Student: The target is a ricin B lectin domain-containing protein from Streptomyces.

Target sequence: MLSGTAHAAPPAVPTGPVVITNHAHTNYLIPDDTVGNNGTYLQVYYRADHPFSRAFQFEAVTGEDRVFHWKSARTGTCAEATGDAGTYVYMRNCTTKKAQWWRLSYISGTDRWVLSPYLEEGVAVTGTYGDDNVAPLRELPSRETATASQQWHFTPQ

Starting minibinder: MTEKEEKKIFKEMKKDQKEHNKFLKAVDKLVKKARAGEIKAEDAILEIEKLIAAKYEKDPAFKKQQAEGTKKGMVLDFTDIVKELVNEK

Backbone model:
């Protein structure tokens, strides 16, 4: 996939809370309900000055390489993939389901990451900016590439 | 915060994002034309810089946010991002 190239070792995924911003448009990844309660979905929003929770945390899945639970830092819910391209990413109460496992792929030579469901390698979290501002899963162009809207910056809090 | 105050913030958030998306869509249209070879990359960048300048004049908070985010390494300069996108393969 997008990791494991012949370049220098990828940086460690931050262990504390991060703000996640999209490379294509600088919008912030946020829960639609602004807090991240069970049942909400992920969207993007451009302003940093609103009192919304934009903090997430990645917790490594034991025994897996570069696979994480992707959690709201505020509520502790887990991001969950519901299918393939076109589906939303939901925040759910955390479980042992592999639908809540995420592969983080580092883009060599950058500060950017791709977030793909463990169960569906051919898609990635994509920051759209249409009328609904959803951040759905969309197809990757290839195994080695991601569009700018599928590339995310992690900034420690 | 009360439920009523939260509702008002949601409404303002959606309105703000909808207006911001008009700016992003105008930029994206130029990026796509340049990538398709319909206009020169240099011409697209000049037009996009005009859109960015107008957006910053209209939304000084966003301009300040971008400048602060760039200094903190949270985001690349939006102008630099657009130049990258115009020339992306």
């Amino acid at each position: 996939m997008l990791s494991g190239t012949a370049h220098a070792a990828p940086p460690a995924v931050p262990t504390g809370p991060v703000v996640i911003t999209n490379h294509a448009h600088t919008n912030y990844l946020i829960p639609d309900d602004t807090v991240g309660n069970n049942g909400t979905y992920l969207q993007v929003y451009y302003r940093a000055d609103h009192p919304f929770s934009r903090a997430f945390q990645f917790e490594a899945v034991t025994g897996e390489d570069r696979v994480f639970h992707w959690k709201s830092a505020r509520t502790g819910t887990c991001a969950e993939a519901t299918g393939d391209a076109g589906t939303y990413v939901y925040m759910r109460n955390c479980t042992t389901k592999k639908a809540q496992w995420w592969r983080l792929s580092y883009i060599s030579g950058t500060d950017r990451w791709v977030l793909s469901p463990y169960l569906e390698e051919g898609v990635a979290v994509t920051g759209t900016y249409g009328d609904d501002n959803v951040a759905p899963l969309r197809e990757l162009p290839s195994r080695e590439t991601a569009t700018a809207s599928q590339q995310w910056h992690f900034t420690p809090q | 915060m009360t439920e009523k105050e939260e509702k008002k913030i949601f409404k303002e958030m959606k309105k703000d994002q909808k207006e911001h998306n008009k700016f992003l869509k105008a930029v994206d249209k130029l990026v796509k034309k340049a990538r398709a070879g319909e206009i020169k990359a240099e011409d697209a960048i000049l037009e996009i810089e005009k859109l960015i300048a107008a957006k910053y004049e209209k939304d000084p908070a966003f301009k300040k946010q971008q400048a602060e985010g760039t200094k903190k390494g949270m985001v690349l300069d939006f102008t630099d991002i657009v130049k990258e996108l115009v020339n992306e393969k």

Tutor: All structures and binding outcomes here are computational predictions, and none has been measured.

Student: What does the binder mutation Q17->Y do in the first round?

Tutor: It is predicted to bind far worse. Tyrosine, in helix 1, still lies against target Y45 and N133 but loses glutamine's hydrogen bond to the target's Y46 backbone. The site probably suits a slim polar side chain.

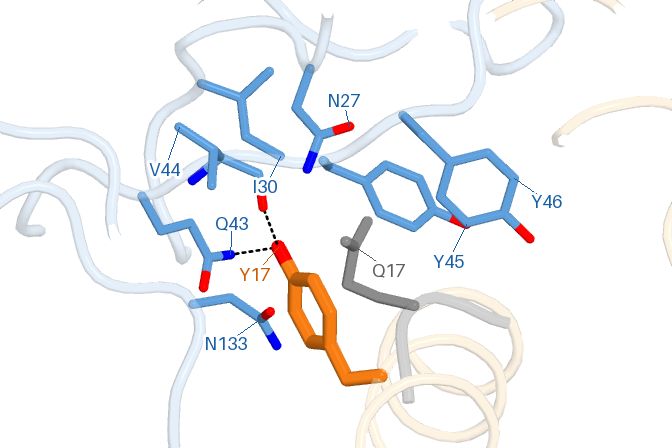
Q17->Y near target Y45, Y46 and N133, with the old side chain gray, the new one orange and target residues blue. Each close-up shows one of several predicted models, with close polar atoms joined by dashes; the text counts only contacts that most of the models share.

Student: And Q17->W, N21->M, D28->I and F78->S together?

Tutor: Predicted affinity is far lower, with no reliable placement of the binder. Originally, its N21 hydrogen-bonds to target N133 and the G130 backbone, and its F78 rests against target H25 and T26. No single mutation can be blamed.

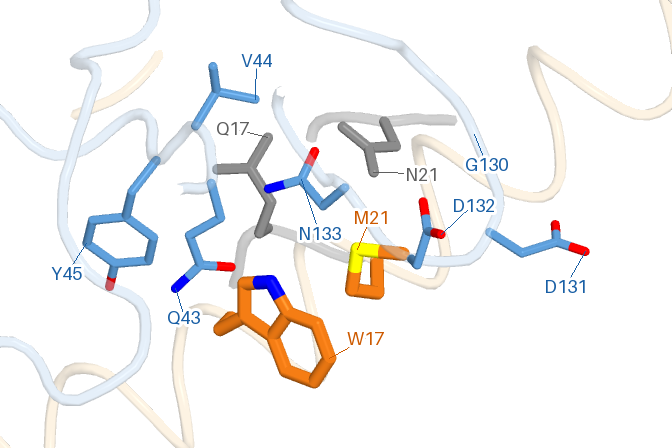
Q17->W and N21->M near target Y45, G130 and N133.

Student: What about Q66->L, in helix 3?

Tutor: It ranks far lower. Glutamine hydrogen-bonds to target T26, whereas leucine cannot and finds no lasting contact, which likely explains the drop.

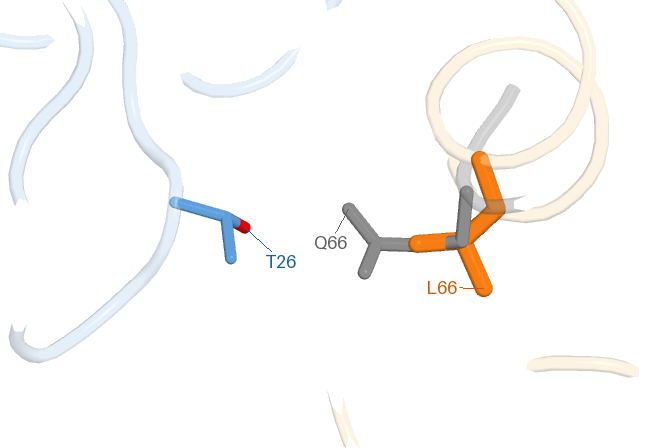
Q66->L beside target T26.

Student: How does H20->S fare?

Tutor: It is predicted to bind more weakly. Histidine in helix 1 leans on target Y46, which the shorter serine only grazes. The binder shifts, and its Q17 and Q65 lose their hydrogen bonds to the Y46 backbone, suggesting that the ring helps seat it.

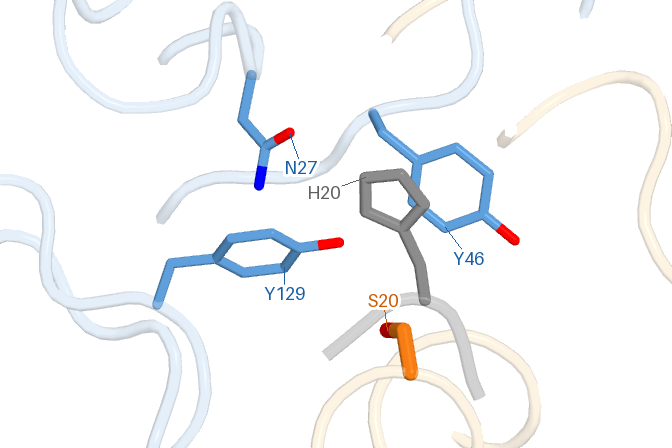
H20->S near target Y46 and Y129.

Student: Suppose we combine D59->N, F78->W, I81->Y and L85->E.

Tutor: That is predicted to be strongly deleterious, and the modelled arrangement is too uncertain to read. In the reference, our best design so far, binder D59 hydrogen-bonds to target Y46, while binder F78 and I81 cover target H23, H25 and T26. Larger rings might crowd that patch.

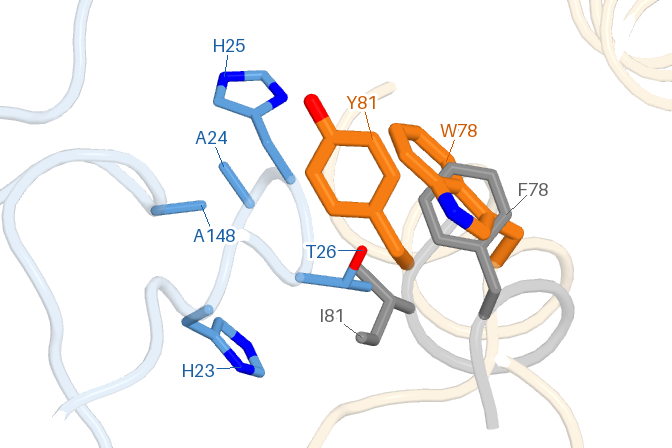
I81->Y and F78->W near target H23, H25 and T26.

Student: What happens with M13->F?

Tutor: It is predicted to bind better and becomes the reference. Methionine in helix 1 touches target Y45 and F52; phenylalanine meets Y45, R47 and H50. A broad ring plausibly fits this aromatic surface better. Binder L76, I81 and L85 also gain contacts, although binder Q66 loses its hydrogen bond.

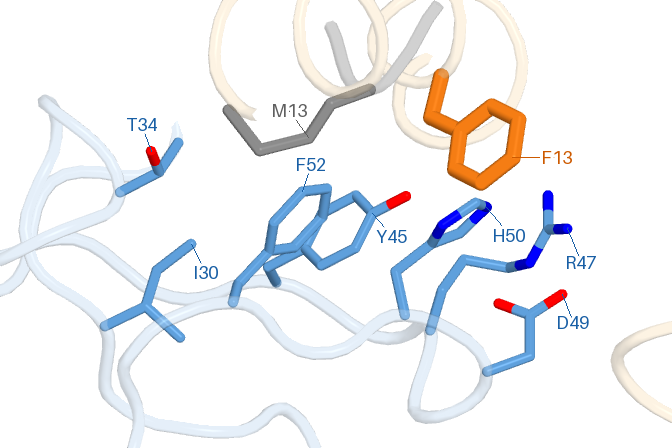
M13->F among target Y45, R47, H50 and F52.

Student: On that background, what about E6->D, K7->R, F13->Y and M74->F?

Tutor: The set is predicted to be neutral, so the reference stays. Tyrosine keeps phenylalanine's contacts with target Y45, R47 and H50, suggesting that either ring serves. Binder D6 gains a salt bridge to target R74, while the other two new residues only brush the target.

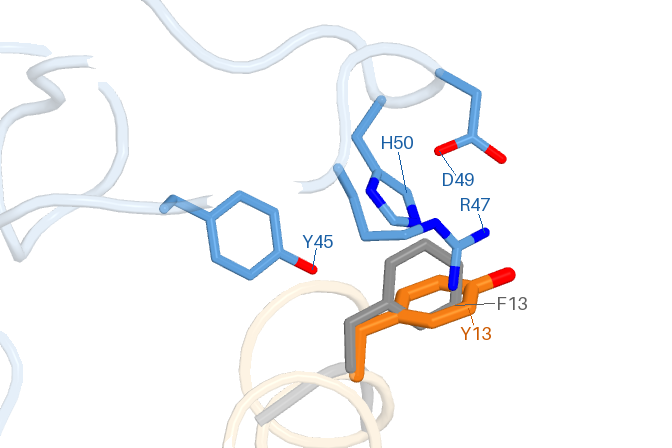
F13->Y beside target Y45, R47 and H50.

Student: And K25->E, D28->Q, F78->E and E88->V?

Tutor: They rank far lower, without a trustworthy model of the complex. They replace binder D28, which hydrogen-bonds to target Y129, and binder E88, which pairs with target R112, and they swap the binder's F78 ring for a charge. Any could contribute.

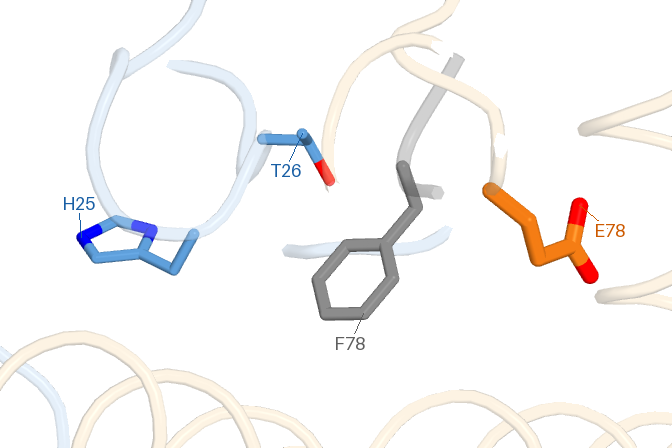
F78->E near target H25 and T26, with the variant overlaid on the earlier design's pose.

Student: What does F78->L do alone?

Tutor: It is predicted to bind far more weakly. Phenylalanine in helix 4 covers target H25 and T26; leucine merely skims T26, and binder I81 loses that residue too. Hydrophobicity alone seems insufficient without the ring's shape and reach.

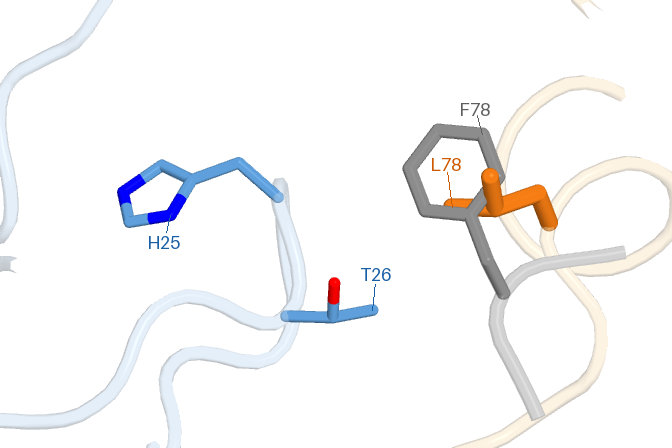
F78->L beside target H25 and T26.

Student: How about E3->L, K25->M, D59->Y and E88->H?

Tutor: Predicted affinity is much lower. Binder L3 gains contact with target V35, and binder M25 with target Y129 and G130. In a binder loop, Y59 trades aspartate's hydrogen bond to target Y46 for one to R47. Binder H88 loses the salt bridge to target R112. The losses may outweigh the added packing.

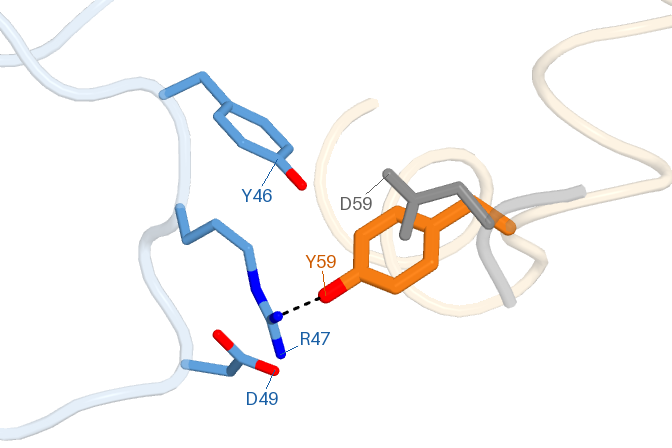
D59->Y near target Y46 and R47.

Student: What about L76->P, in the loop before helix 4?

Tutor: It ranks lower. Leucine touches target T21, T26 and H153, while proline keeps only H153. Binder I81, L85 and E88 also lose contacts, so in this setting proline may disturb the following helix.

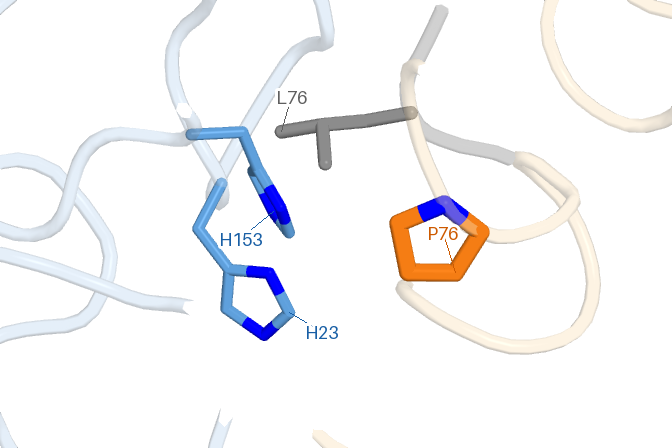
L76->P near target H23 and H153, with the old binder overlaid on the new pose.

Student: And E6->Q, F13->H, N21->F and K25->L?

Tutor: This design is predicted to bind much worse. Binder H13 keeps target Y45 but moves from R47 and H50 toward Q43 and F52. Binder F21 touches target G130 and N133 yet cannot make asparagine's hydrogen bonds, one plausible cost among several.

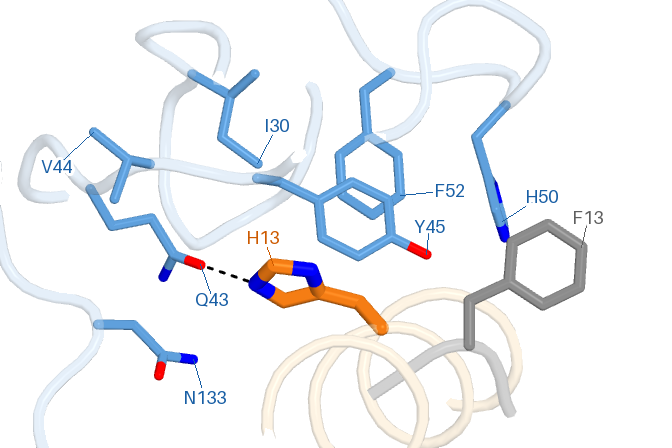
F13->H among target Q43, Y45 and F52.

Student: What comes of E3->K, F13->D, D16->A and V75->I?

Tutor: They are predicted to be highly deleterious. Binder D13 hydrogen-bonds to target Y45 and H50 and pairs with R47, but binder A16 gives up its own R47 salt bridge. Binder I75 reaches target T21 and T26 as binder L76 loses both. Much of the apparent gain is an exchange.

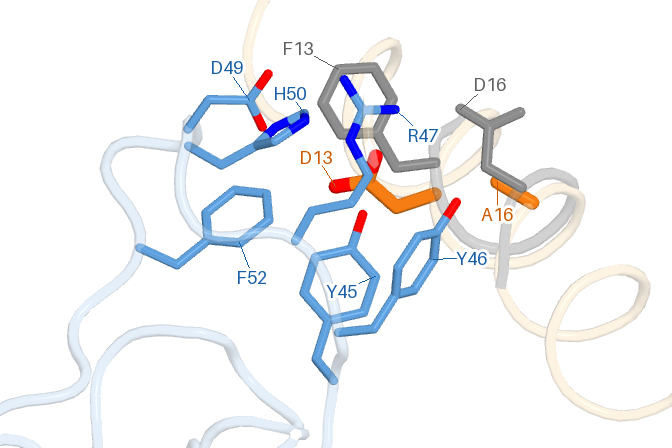
F13->D and D16->A near target Y45, Y46, R47 and H50.

Student: How do A41->P, M74->E, L76->P and I81->V fare?

Tutor: This design is predicted to bind more tightly and becomes the reference. Where methionine hardly reached the target, binder E74 lies against target V19 and T155, hydrogen-bonds to Y28, and bonds to T21 through its own backbone. Binder P76 touches target T26 and H153, binder V81 meets target H23 and A24, and binder P41 makes no steady contact. Since L76->P alone ranks lower, context evidently matters. The loop may fit the target's strands better, but no one mutation earns the credit.

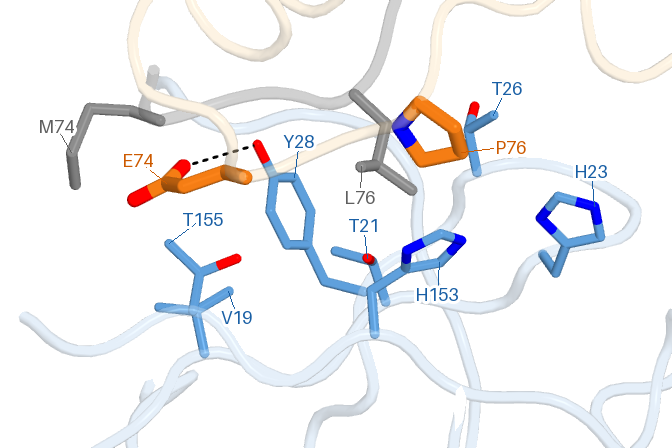
L76->P and M74->E near target V19, T21, Y28, H153 and T155.

Student: From there, what about E12->L, F13->I, Q17->W and Q65->M?

Tutor: They rank much lower. Binder L12 loses glutamate's links to target R47 and H50, and binder I13 no longer reaches target I30 and T34. Binder W17 forfeits hydrogen bonds to target Q43 and the V44 backbone, and binder M65 those to the target's T26 and Y46 backbones. Nonpolar contact apparently fails to compensate.

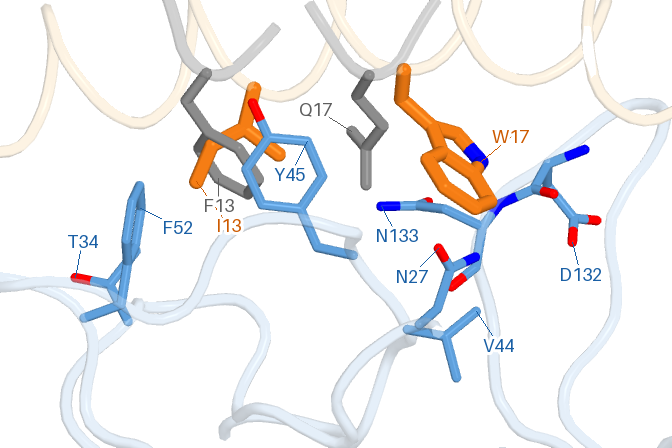
Q17->W and F13->I near target V44, Y45, F52 and N133.

Student: And F13->V, Q17->N, N21->T and V75->L?

Tutor: Predicted affinity is lower. Binder V13 keeps only target Y45 and F52. Binder N17 hydrogen-bonds to target N133 instead of Q43 and V44, while binder T21 keeps the bond to target G130 but loses N133. Binder L75 adds target T26. The shorter helix 1 side chains may lack reach.

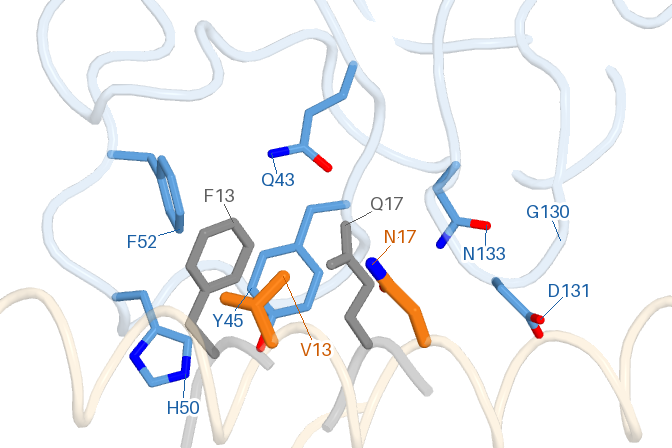
F13->V and Q17->N near target Q43, Y45, F52 and N133.

Student: What does F13->D do by itself?

Tutor: It is predicted to bind worse. Aspartate hydrogen-bonds to target Y45 and H50 but gives up the ring's packing against I30, T34, Y45 and F52. Binder E12 also loses its bond to target H50. Covering this surface seems more valuable than adding polar bonds.

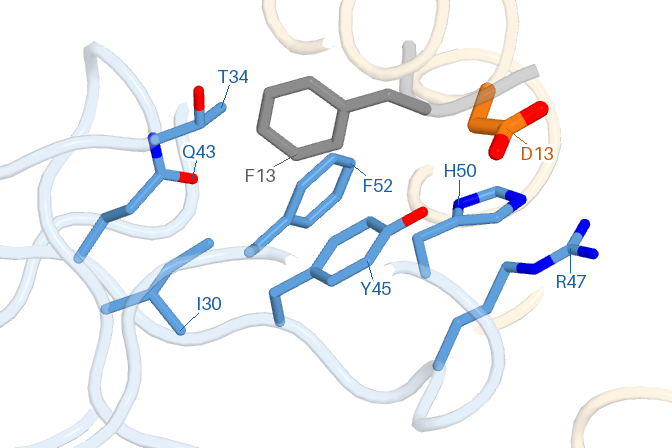
F13->D among target I30, T34, Y45, H50 and F52.

Student: Which design is best overall?

Tutor: The one carrying M13->F, A41->P, M74->E, L76->P and I81->V. It is predicted to bind far better than the start, with a confidently modelled interface.

Final sequence: MTEKEEKKIFKEFKKDQKEHNKFLKAVDKLVKKARAGEIKPEDAILEIEKLIAAKYEKDPAFKKQQAEGTKKGEVPDFTDVVKELVNEK

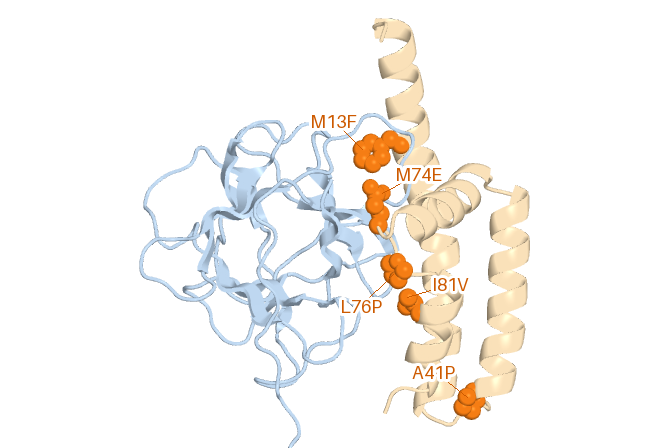
The final complex, with the target pale blue, the binder pale orange and side chains that differ from the start as orange spheres.

Student: So what does this target want from a binder?

Tutor: The predictions favor rings at three binder positions: phenylalanine, or perhaps tyrosine, at 13 by target Y45; histidine at 20 against target Y46; and phenylalanine at 78 over target H25 and T26. They also favor binder Q17, bonding to the target's Q43–Y46 stretch, and binder Q66, near target T26.

With support only from combined mutations, they favor keeping binder N21 by target G130 and N133, binder E12 and D16 by target R47, and binder D59 and Q65 by target Y46. Binder E74, P76 and V81 are best carried together with P41.

They disfavor bulky aromatics at binder position 17, small or acidic residues at 13, shrinking 20 or 78, introducing proline at 76 alone, and trading hydrogen-bonding side chains for purely hydrophobic ones.